# Fitting a minibinder to a flavobacterial nitroreductase

A surface that mixes aromatic rings, charged side chains and open backbone asks a binder to cover nonpolar atoms without leaving polar groups stripped of water and unpaired. This site on a putative NAD(P)H nitroreductase from Flavobacteriia poses that problem across helices, loops and a strand.

Target sequence: MQTLLQKIQQRRSIFPKDYTGDAVSSEHMDQILEAARWAPTHKKTQPWKYKVFQGNGLKQLGDFMTAQFVKDSGKAESFKSRKLAEKMQQSSAVVLIFLNRQIKESLPEWEEVAAVSMSVQNMWLTAHDLGYGCYWSSPKSFAKMQEFEAIDLESNDQFLGFLYIGTVDSQPEELPKRKSVEEFVQFIN

Starting minibinder, 91 residues: GNAGSDFEYAFEDDEEYKELMKELVVYIKDLIKEVKEAKKLLKAAQGDKKAVAEYKEELENLIAAYVLNLNHYEEDGGDPDIIEVLEEEYQ

This is the structural model for those sequences.
Amino acid sequence: MQTLLQKIQQRRSIFPKDYTGDAVSSEHMDQILEAARWAPTHKKTQPWKYKVFQGNGLKQLGDFMTAQFVKDSGKAESFKSRKLAEKMQQSSAVVLIFLNRQIKESLPEWEEVAAVSMSVQNMWLTAHDLGYGCYWSSPKSFAKMQEFEAIDLESNDQFLGFLYIGTVDSQPEELPKRKSVEEFVQFIN
Amino acid sequence: GNAGSDFEYAFEDDEEYKELMKELVVYIKDLIKEVKEAKKLLKAAQGDKKAVAEYKEELENLIAAYVLNLNHYEEDGGDPDIIEVLEEEYQ
């Protein structure tokens, strides 16, 4: 039986190229999404919004990303768009991550970004515990998600990237090197 | 310090990012070669209106692809020294 700390230590970015292409069960997806709602938030704003793509939805997402590049560049080919579409097809599910700013609460943006980040980490840990690979990517230079007709967004929703989820044959057990605790902790007694 | 890089590798293995950036450089170098070849074909086709039109369209698409992908390389934190080399090679 693994402790919570051991599960946290063993969670890795596992990239779509290593996924096996099977589906995430609806039961497992429900558990992953349930985890998202249990992150702490200031004033209970819960400033996260997720769009989940599975099955044919993955092709729709890849097609949208490709069409965005063609529209912006005419007939120009984009290496980046091709690689992004490949990641979508390799994955079992892709979750679009949005910051849904609760502007009326007048909170600093960093607090709401932090809340979404904790929510995503909860999903990631749950996916890992269920045996999936997972990877958060936020490509900078393309993704006009407001133009994506398949999803409903508010004008102030901010795209924070893709959470790729996929079936894997195994998960790494070897721990990577990390800074020691004394490099980032000071005790004050 | 990742000054000049994008957010993509903030939650990913640096080796995948580095490999993808190397692949993009190769892709851009191949585009440069295709642009140069298309220019040669266009020049050699003078006097054949159909061939000129086809090579001109191909050349325009290749140039657009070169510009687009070089911009992506820069936006994703590409090495400025490599950008300079690619731009010199293009000329």

The binder lays an N-terminal loop along target residues Y135 to S138, while its helices 1 and 2 meet the region around target F79 and K80. Each variant is compared with the working design, the best one up to that point. All structures here are modelled, and every effect on binding comes from calculation rather than measurement.

## 1. D76W

Binder D76, on helix 2, forms a salt bridge with target K80. With tryptophan there, the variant is a poorer predicted binder and cannot be placed reliably on the target. Losing the charge pair is a plausible cause, though the indole's bulk may also matter.

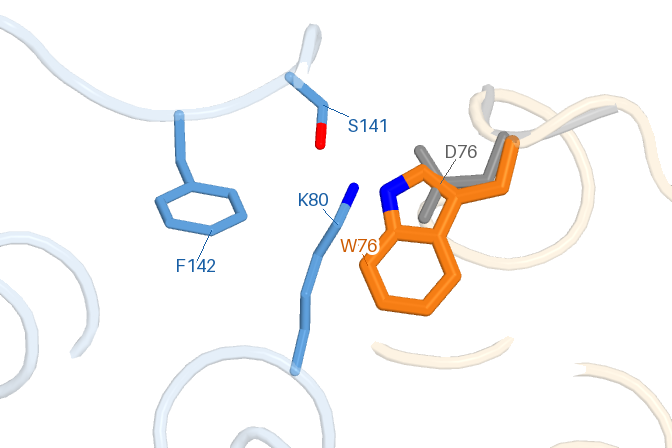
D76W laid onto the earlier pose near target K80, S141 and F142, with the old side chain gray, the new one orange and target residues blue. Here and below, any dashes link polar atoms that lie close in one sampled model; a bond that most other predictions lack is treated as absent in the text.

## 2. F7Q+N69M

In the binder's loop, F7 makes a backbone hydrogen bond to target S138, while N69 on helix 2 hydrogen-bonds to the backbone of target E77 and F79. The pair gives a poorer predicted binder with an uncertain pose. Methionine cannot reproduce the asparagine amide's bonds, but either substitution could be responsible.

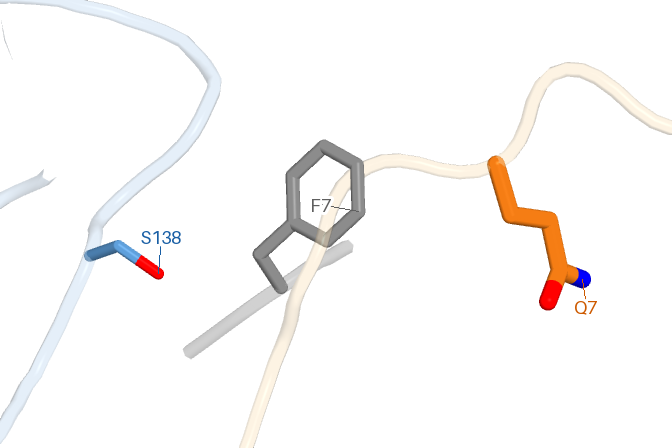
F7Q laid onto the earlier pose beside target S138.

## 3. D13W+N69I

Binder loop residue D13 rests against target F15, and binder N69 holds the backbone of target E77 and F79. This variant is also a poorer predicted binder, with no dependable placement. Isoleucine may leave that backbone unpaired, or tryptophan may crowd the loop.

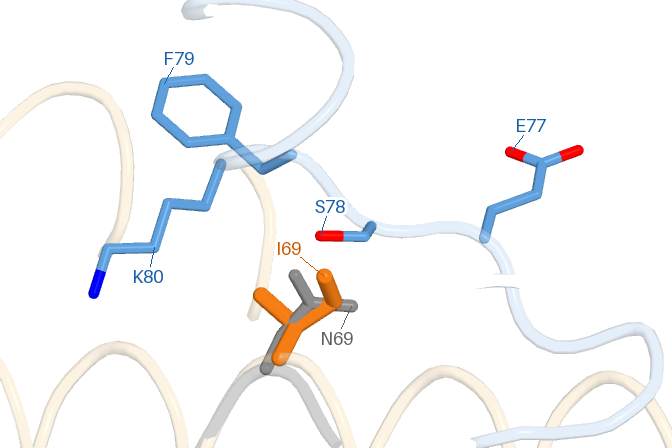
N69I overlaid on the earlier pose, with target E77, S78, F79 and K80.

## 4. H72L

On binder helix 2, H72 lies against target F69 and K80. Leucine makes a poorer predicted binder, and the complex is left ill defined. Hydrophobicity alone seems insufficient here, so the imidazole's flat shape or polarity may be what fits.

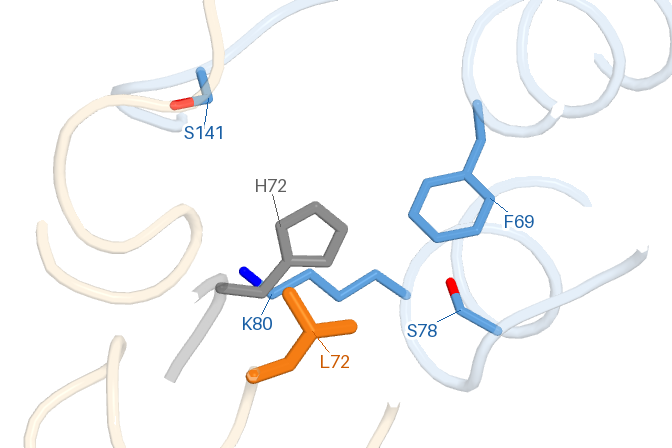
H72L among target F69, S78, K80 and S141.

## 5. Y27A

Binder Y27, on helix 1, packs against target F79 and R82. Cutting it back to alanine yields a poorer predicted binder without a settled pose. A methyl group probably cannot replace the broad surface that a ring offers to phenylalanine and arginine.

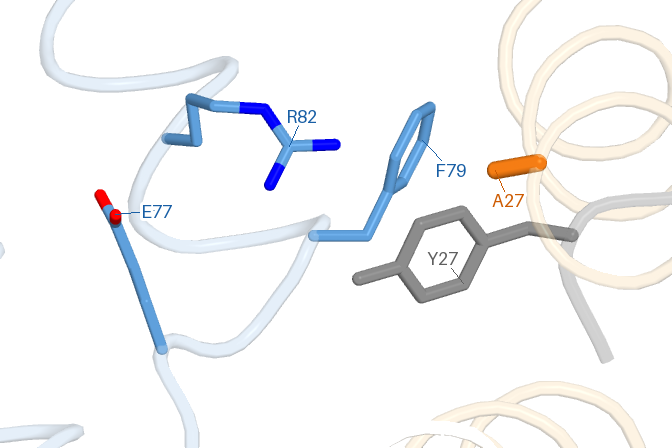
Y27A facing target E77, F79 and R82.

## 6. L24A+Y27K

Binder L24 and Y27, a helical turn apart, both cover target F79, and the tyrosine also reaches target R82. The result is a poorer predicted binder whose position is uncertain. The substitutions likely thin the nonpolar cover and bring a positive charge near the arginine, though their effects cannot be separated.

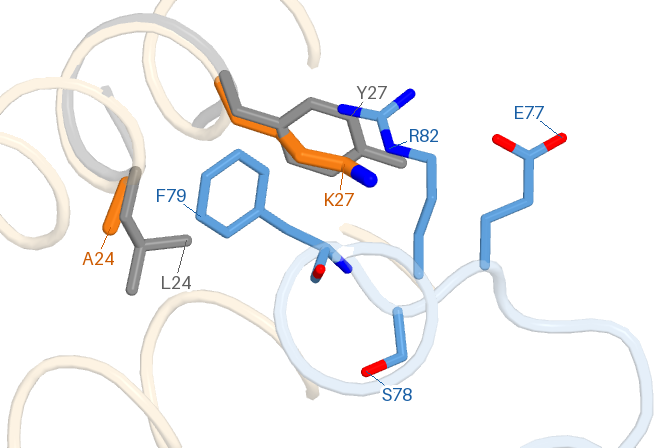
L24A+Y27K laid onto the earlier pose near target E77, S78, F79 and R82.

## 7. A65L+D76T

On binder helix 2, A65 only grazes target A76 and E77, while D76 pairs with target K80. Changing both produces a poorer predicted binder with no trustworthy pose. Threonine removes the charge, as tryptophan did, so leucine's own effect at position 65 stays unknown.

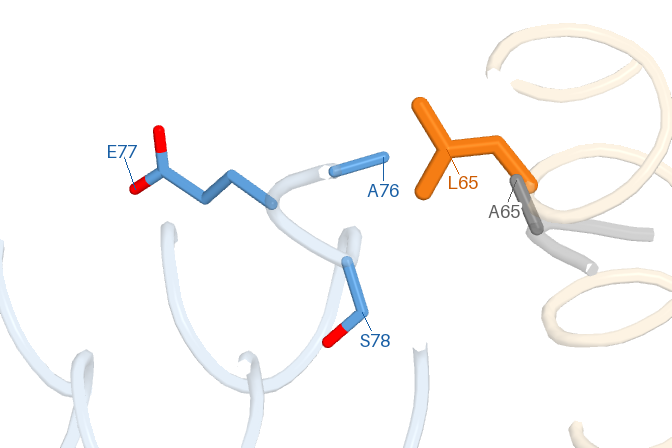
A65L beside target A76, E77 and S78.

## 8. N69Y+D76W

These substitutions replace the binder amide that bonds to the backbone of target E77 and F79, and the carboxylate that meets target K80. The variant is a poorer predicted binder and finds no convincing placement. D76W is already unfavorable alone, so this says little about the tyrosine.

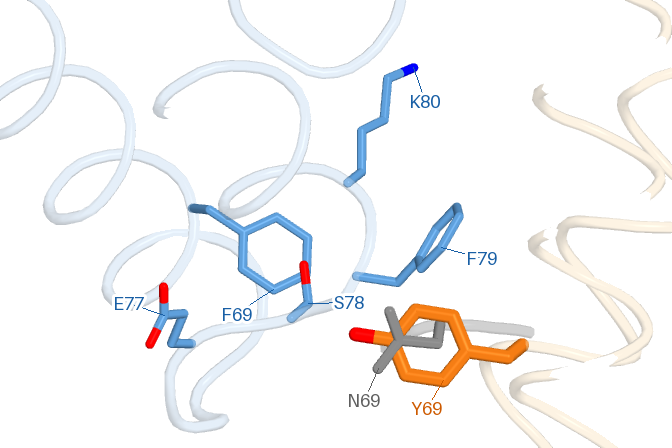
N69Y near target F69 and the stretch from E77 to K80.

## 9. L68M

Binder L68, on helix 2, nestles among target S73, A76 and S78. Methionine gives a poorer predicted binder with unresolved geometry, and the starting sequence remains the working design. Compact, branched leucine may suit these small residues better than a longer, more flexible chain.

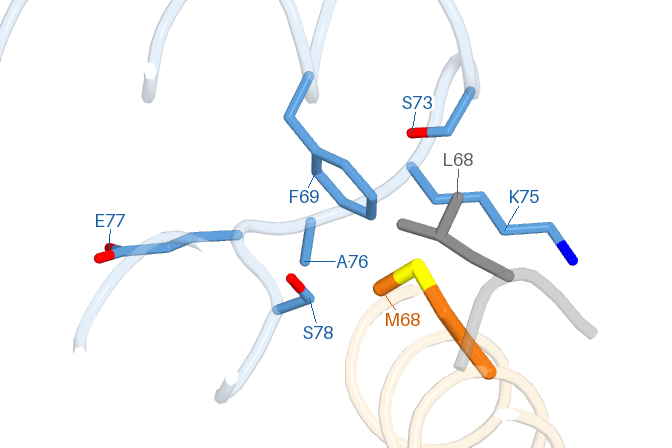
L68M with nearby target residues, including S73, A76 and S78.

## 10. Y27F

This substitution removes only the hydroxyl from the binder ring that lies against target F79 and R82. The variant is a far better predicted binder and becomes the working design.

F27 keeps those partners and adds target E77. The binder's loop gains too: E8 hydrogen-bonds to target S137, Y9 pairs backbone to backbone with target S138, and A10 packs against target Y135. Perhaps the hydroxyl is costly to bury and its removal lets the whole binder seat better, although the local contacts do not explain the distant gains.

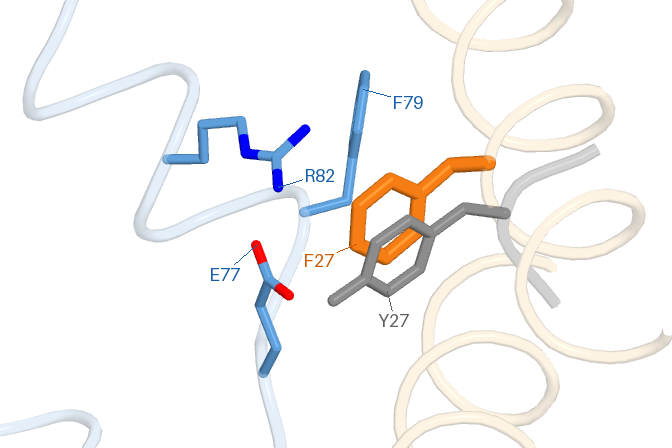
Y27F against target E77, F79 and R82.

## 11. F27K

Lysine now replaces the binder phenylalanine that contacts target E77, F79 and R82. This is a far poorer predicted binder, lacking a reliable pose. Any attraction to target E77 apparently fails to offset the lost ring and possible repulsion from target R82. Together with Y27A, this argues for an aromatic side chain.

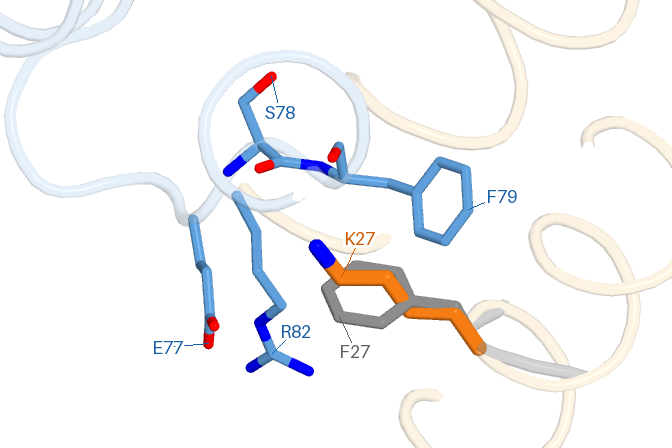
F27K overlaid on the earlier pose near target E77, S78, F79 and R82.

## 12. E12Y+L20I

In the working design, binder loop residue E12 forms salt bridges with target R11 and R178 and hydrogen-bonds to target S13, including its backbone. Binder L20, on helix 1, leans on target K83. The variant is about equally good as a predicted binder and is not carried forward.

The pose shifts, leaving Y12 just brushing target Y135 and I20 in light contact with target F79 and K87. Binder D6 loses target K140, and binder E8 loses target K87 and S137. The contacts do not explain why these losses cost so little.

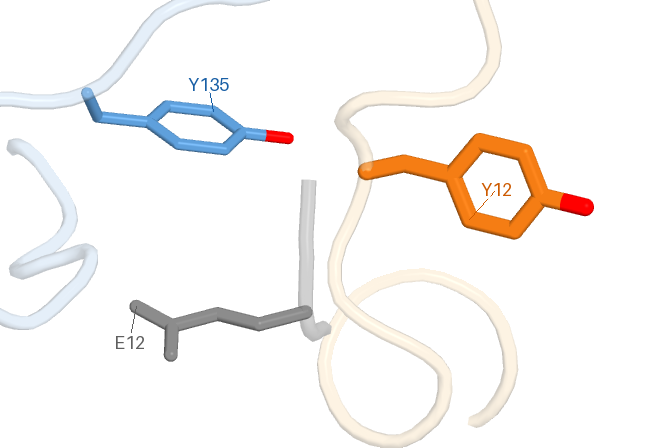
E12Y near target Y135, with the old binder laid onto the new pose.

## 13. Y9F+N69L

Binder Y9 pairs its backbone with that of target S138, and binder N69 bonds to the backbone of target E77 and F79. A far poorer predicted binder results, with no clear docking arrangement. Phenylalanine can in principle keep a backbone bond, so suspicion falls on the lost amide, but N69 is never changed alone.

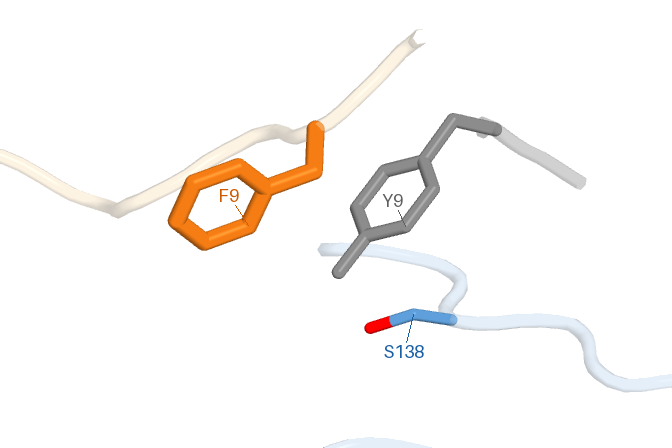
Y9F laid onto the earlier pose beside target S138.

## 14. L20F+L68F

Binder L20 touches target K83, and binder L68 now rests on target S78. Enlarging both to phenylalanine makes a poorer predicted binder.

F20 reaches target F79, K80 and K83, and F68 covers target S73, A76 and S78. However, binder D6 leaves target K140, and target K75 loses its salt bridge with binder E57 and its packing with binder N61. The larger rings may gain local contact at the expense of the fit elsewhere.

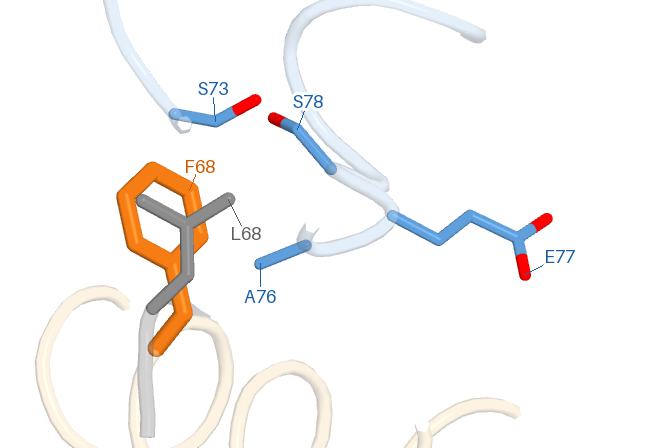
L68F beside target S73, A76, E77 and S78.

## 15. D13G

Glycine removes the binder loop side chain that rests on target F15. The variant is a better predicted binder, so D13G joins Y27F in the working design.

G13 hardly contacts target F15, but binder F11 gains a backbone-to-backbone hydrogen bond with target W136, and binder E19 forms a salt bridge with target K17. Binder N61 loses its contact with target K75. Glycine allows backbone angles that other residues disfavor, which may help the loop align with the target strand.

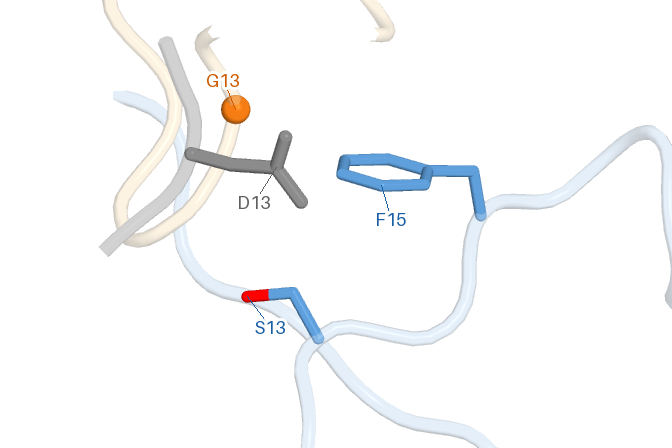
D13G next to target S13 and F15.

## 16. D6E+F11S

Binder D6 lies against target K140. Binder F11 packs against target W124 and W136 and makes backbone hydrogen bonds with target S13 and W136. With both loop residues replaced, the variant is a far poorer predicted binder.

Neither new residue holds a steady contact, and the pose moves. Binder F7 trades target F79 and K80 for W136, and binder E8 loses its salt bridge to target K87. Removing the ring from the tryptophans is the likelier cause, though D6E may contribute.

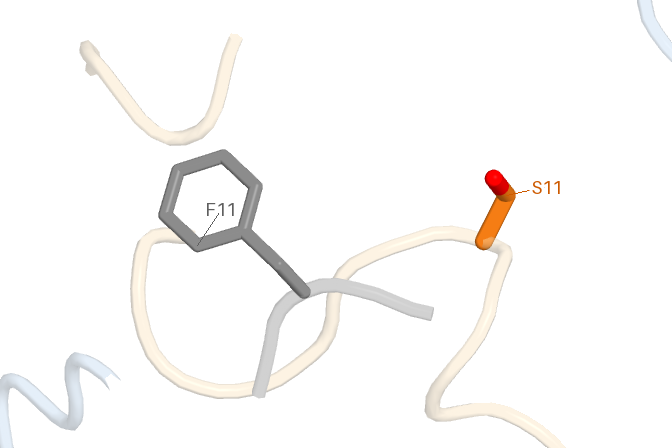
F11S with the old binder laid onto the new pose and no target residue close enough to draw.

## 17. E8F+E34R

Binder E8 forms a salt bridge with target K87, hydrogen-bonds to target S137 and Y164, and packs against target S137 and F162. Binder E34, on helix 1, has no consistent partner. The combination is a better predicted binder and becomes the working design.

F8 now packs against target F79 and K80, R34 forms a salt bridge with target E77, and binder Y9 gains a backbone hydrogen bond to target S137. Binder F27 loses target E77, and binder A65 and L68 lose target A76. The new ring packing and charge pair plausibly outweigh these losses and the glutamate's polar network, but neither substitution can be credited alone.

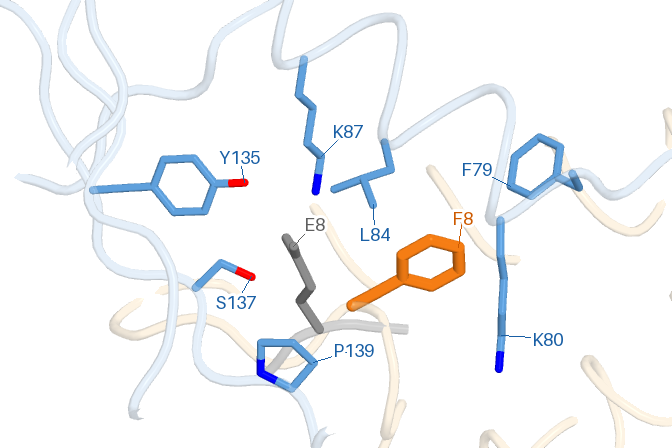
E8F surrounded by target residues including F79, K80, K87 and S137.

## What the target asks of a binder

The best design overall carries E8F+D13G+Y27F+E34R. It is a far better predicted binder than the start, with a confidently modelled interface.

Final sequence: GNAGSDFFYAFEGDEEYKELMKELVVFIKDLIKRVKEAKKLLKAAQGDKKAVAEYKEELENLIAAYVLNLNHYEEDGGDPDIIEVLEEEYQ

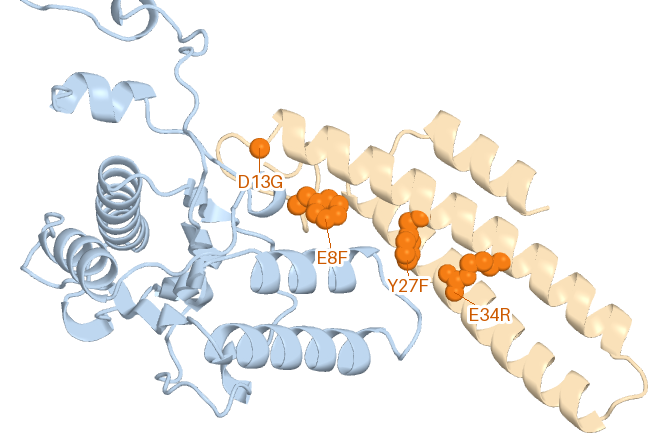
The final complex, with the target pale blue, the binder pale orange and side chains that differ from the start as orange spheres.

The predictions favor nonpolar cover around target F79, supplied by binder F8, L24 and F27. Position 27 gives the clearest lesson: phenylalanine is preferred to tyrosine, and alanine and lysine fare poorly. Along target Y135 to S138, they favor a loop that pairs its backbone through binder Y9 and F11, keeps a ring at position 11 against target W124 and W136, and has glycine at position 13.

On binder helix 2, the preferred residues are leucine at 68, histidine at 72 and an acid at 76 facing target K80. Binder N69, bonded to the target backbone, and R34, paired with target E77, also look worth keeping, although their evidence, like that for positions 8, 11 and 24, comes from combined substitutions.

The predictions discourage removing the central rings, replacing helix 2's polar contacts with hydrophobic side chains, and enlarging binder positions 20 and 68 together. Extra local contact appears useful only when the loop and both helices can still sit well on the target.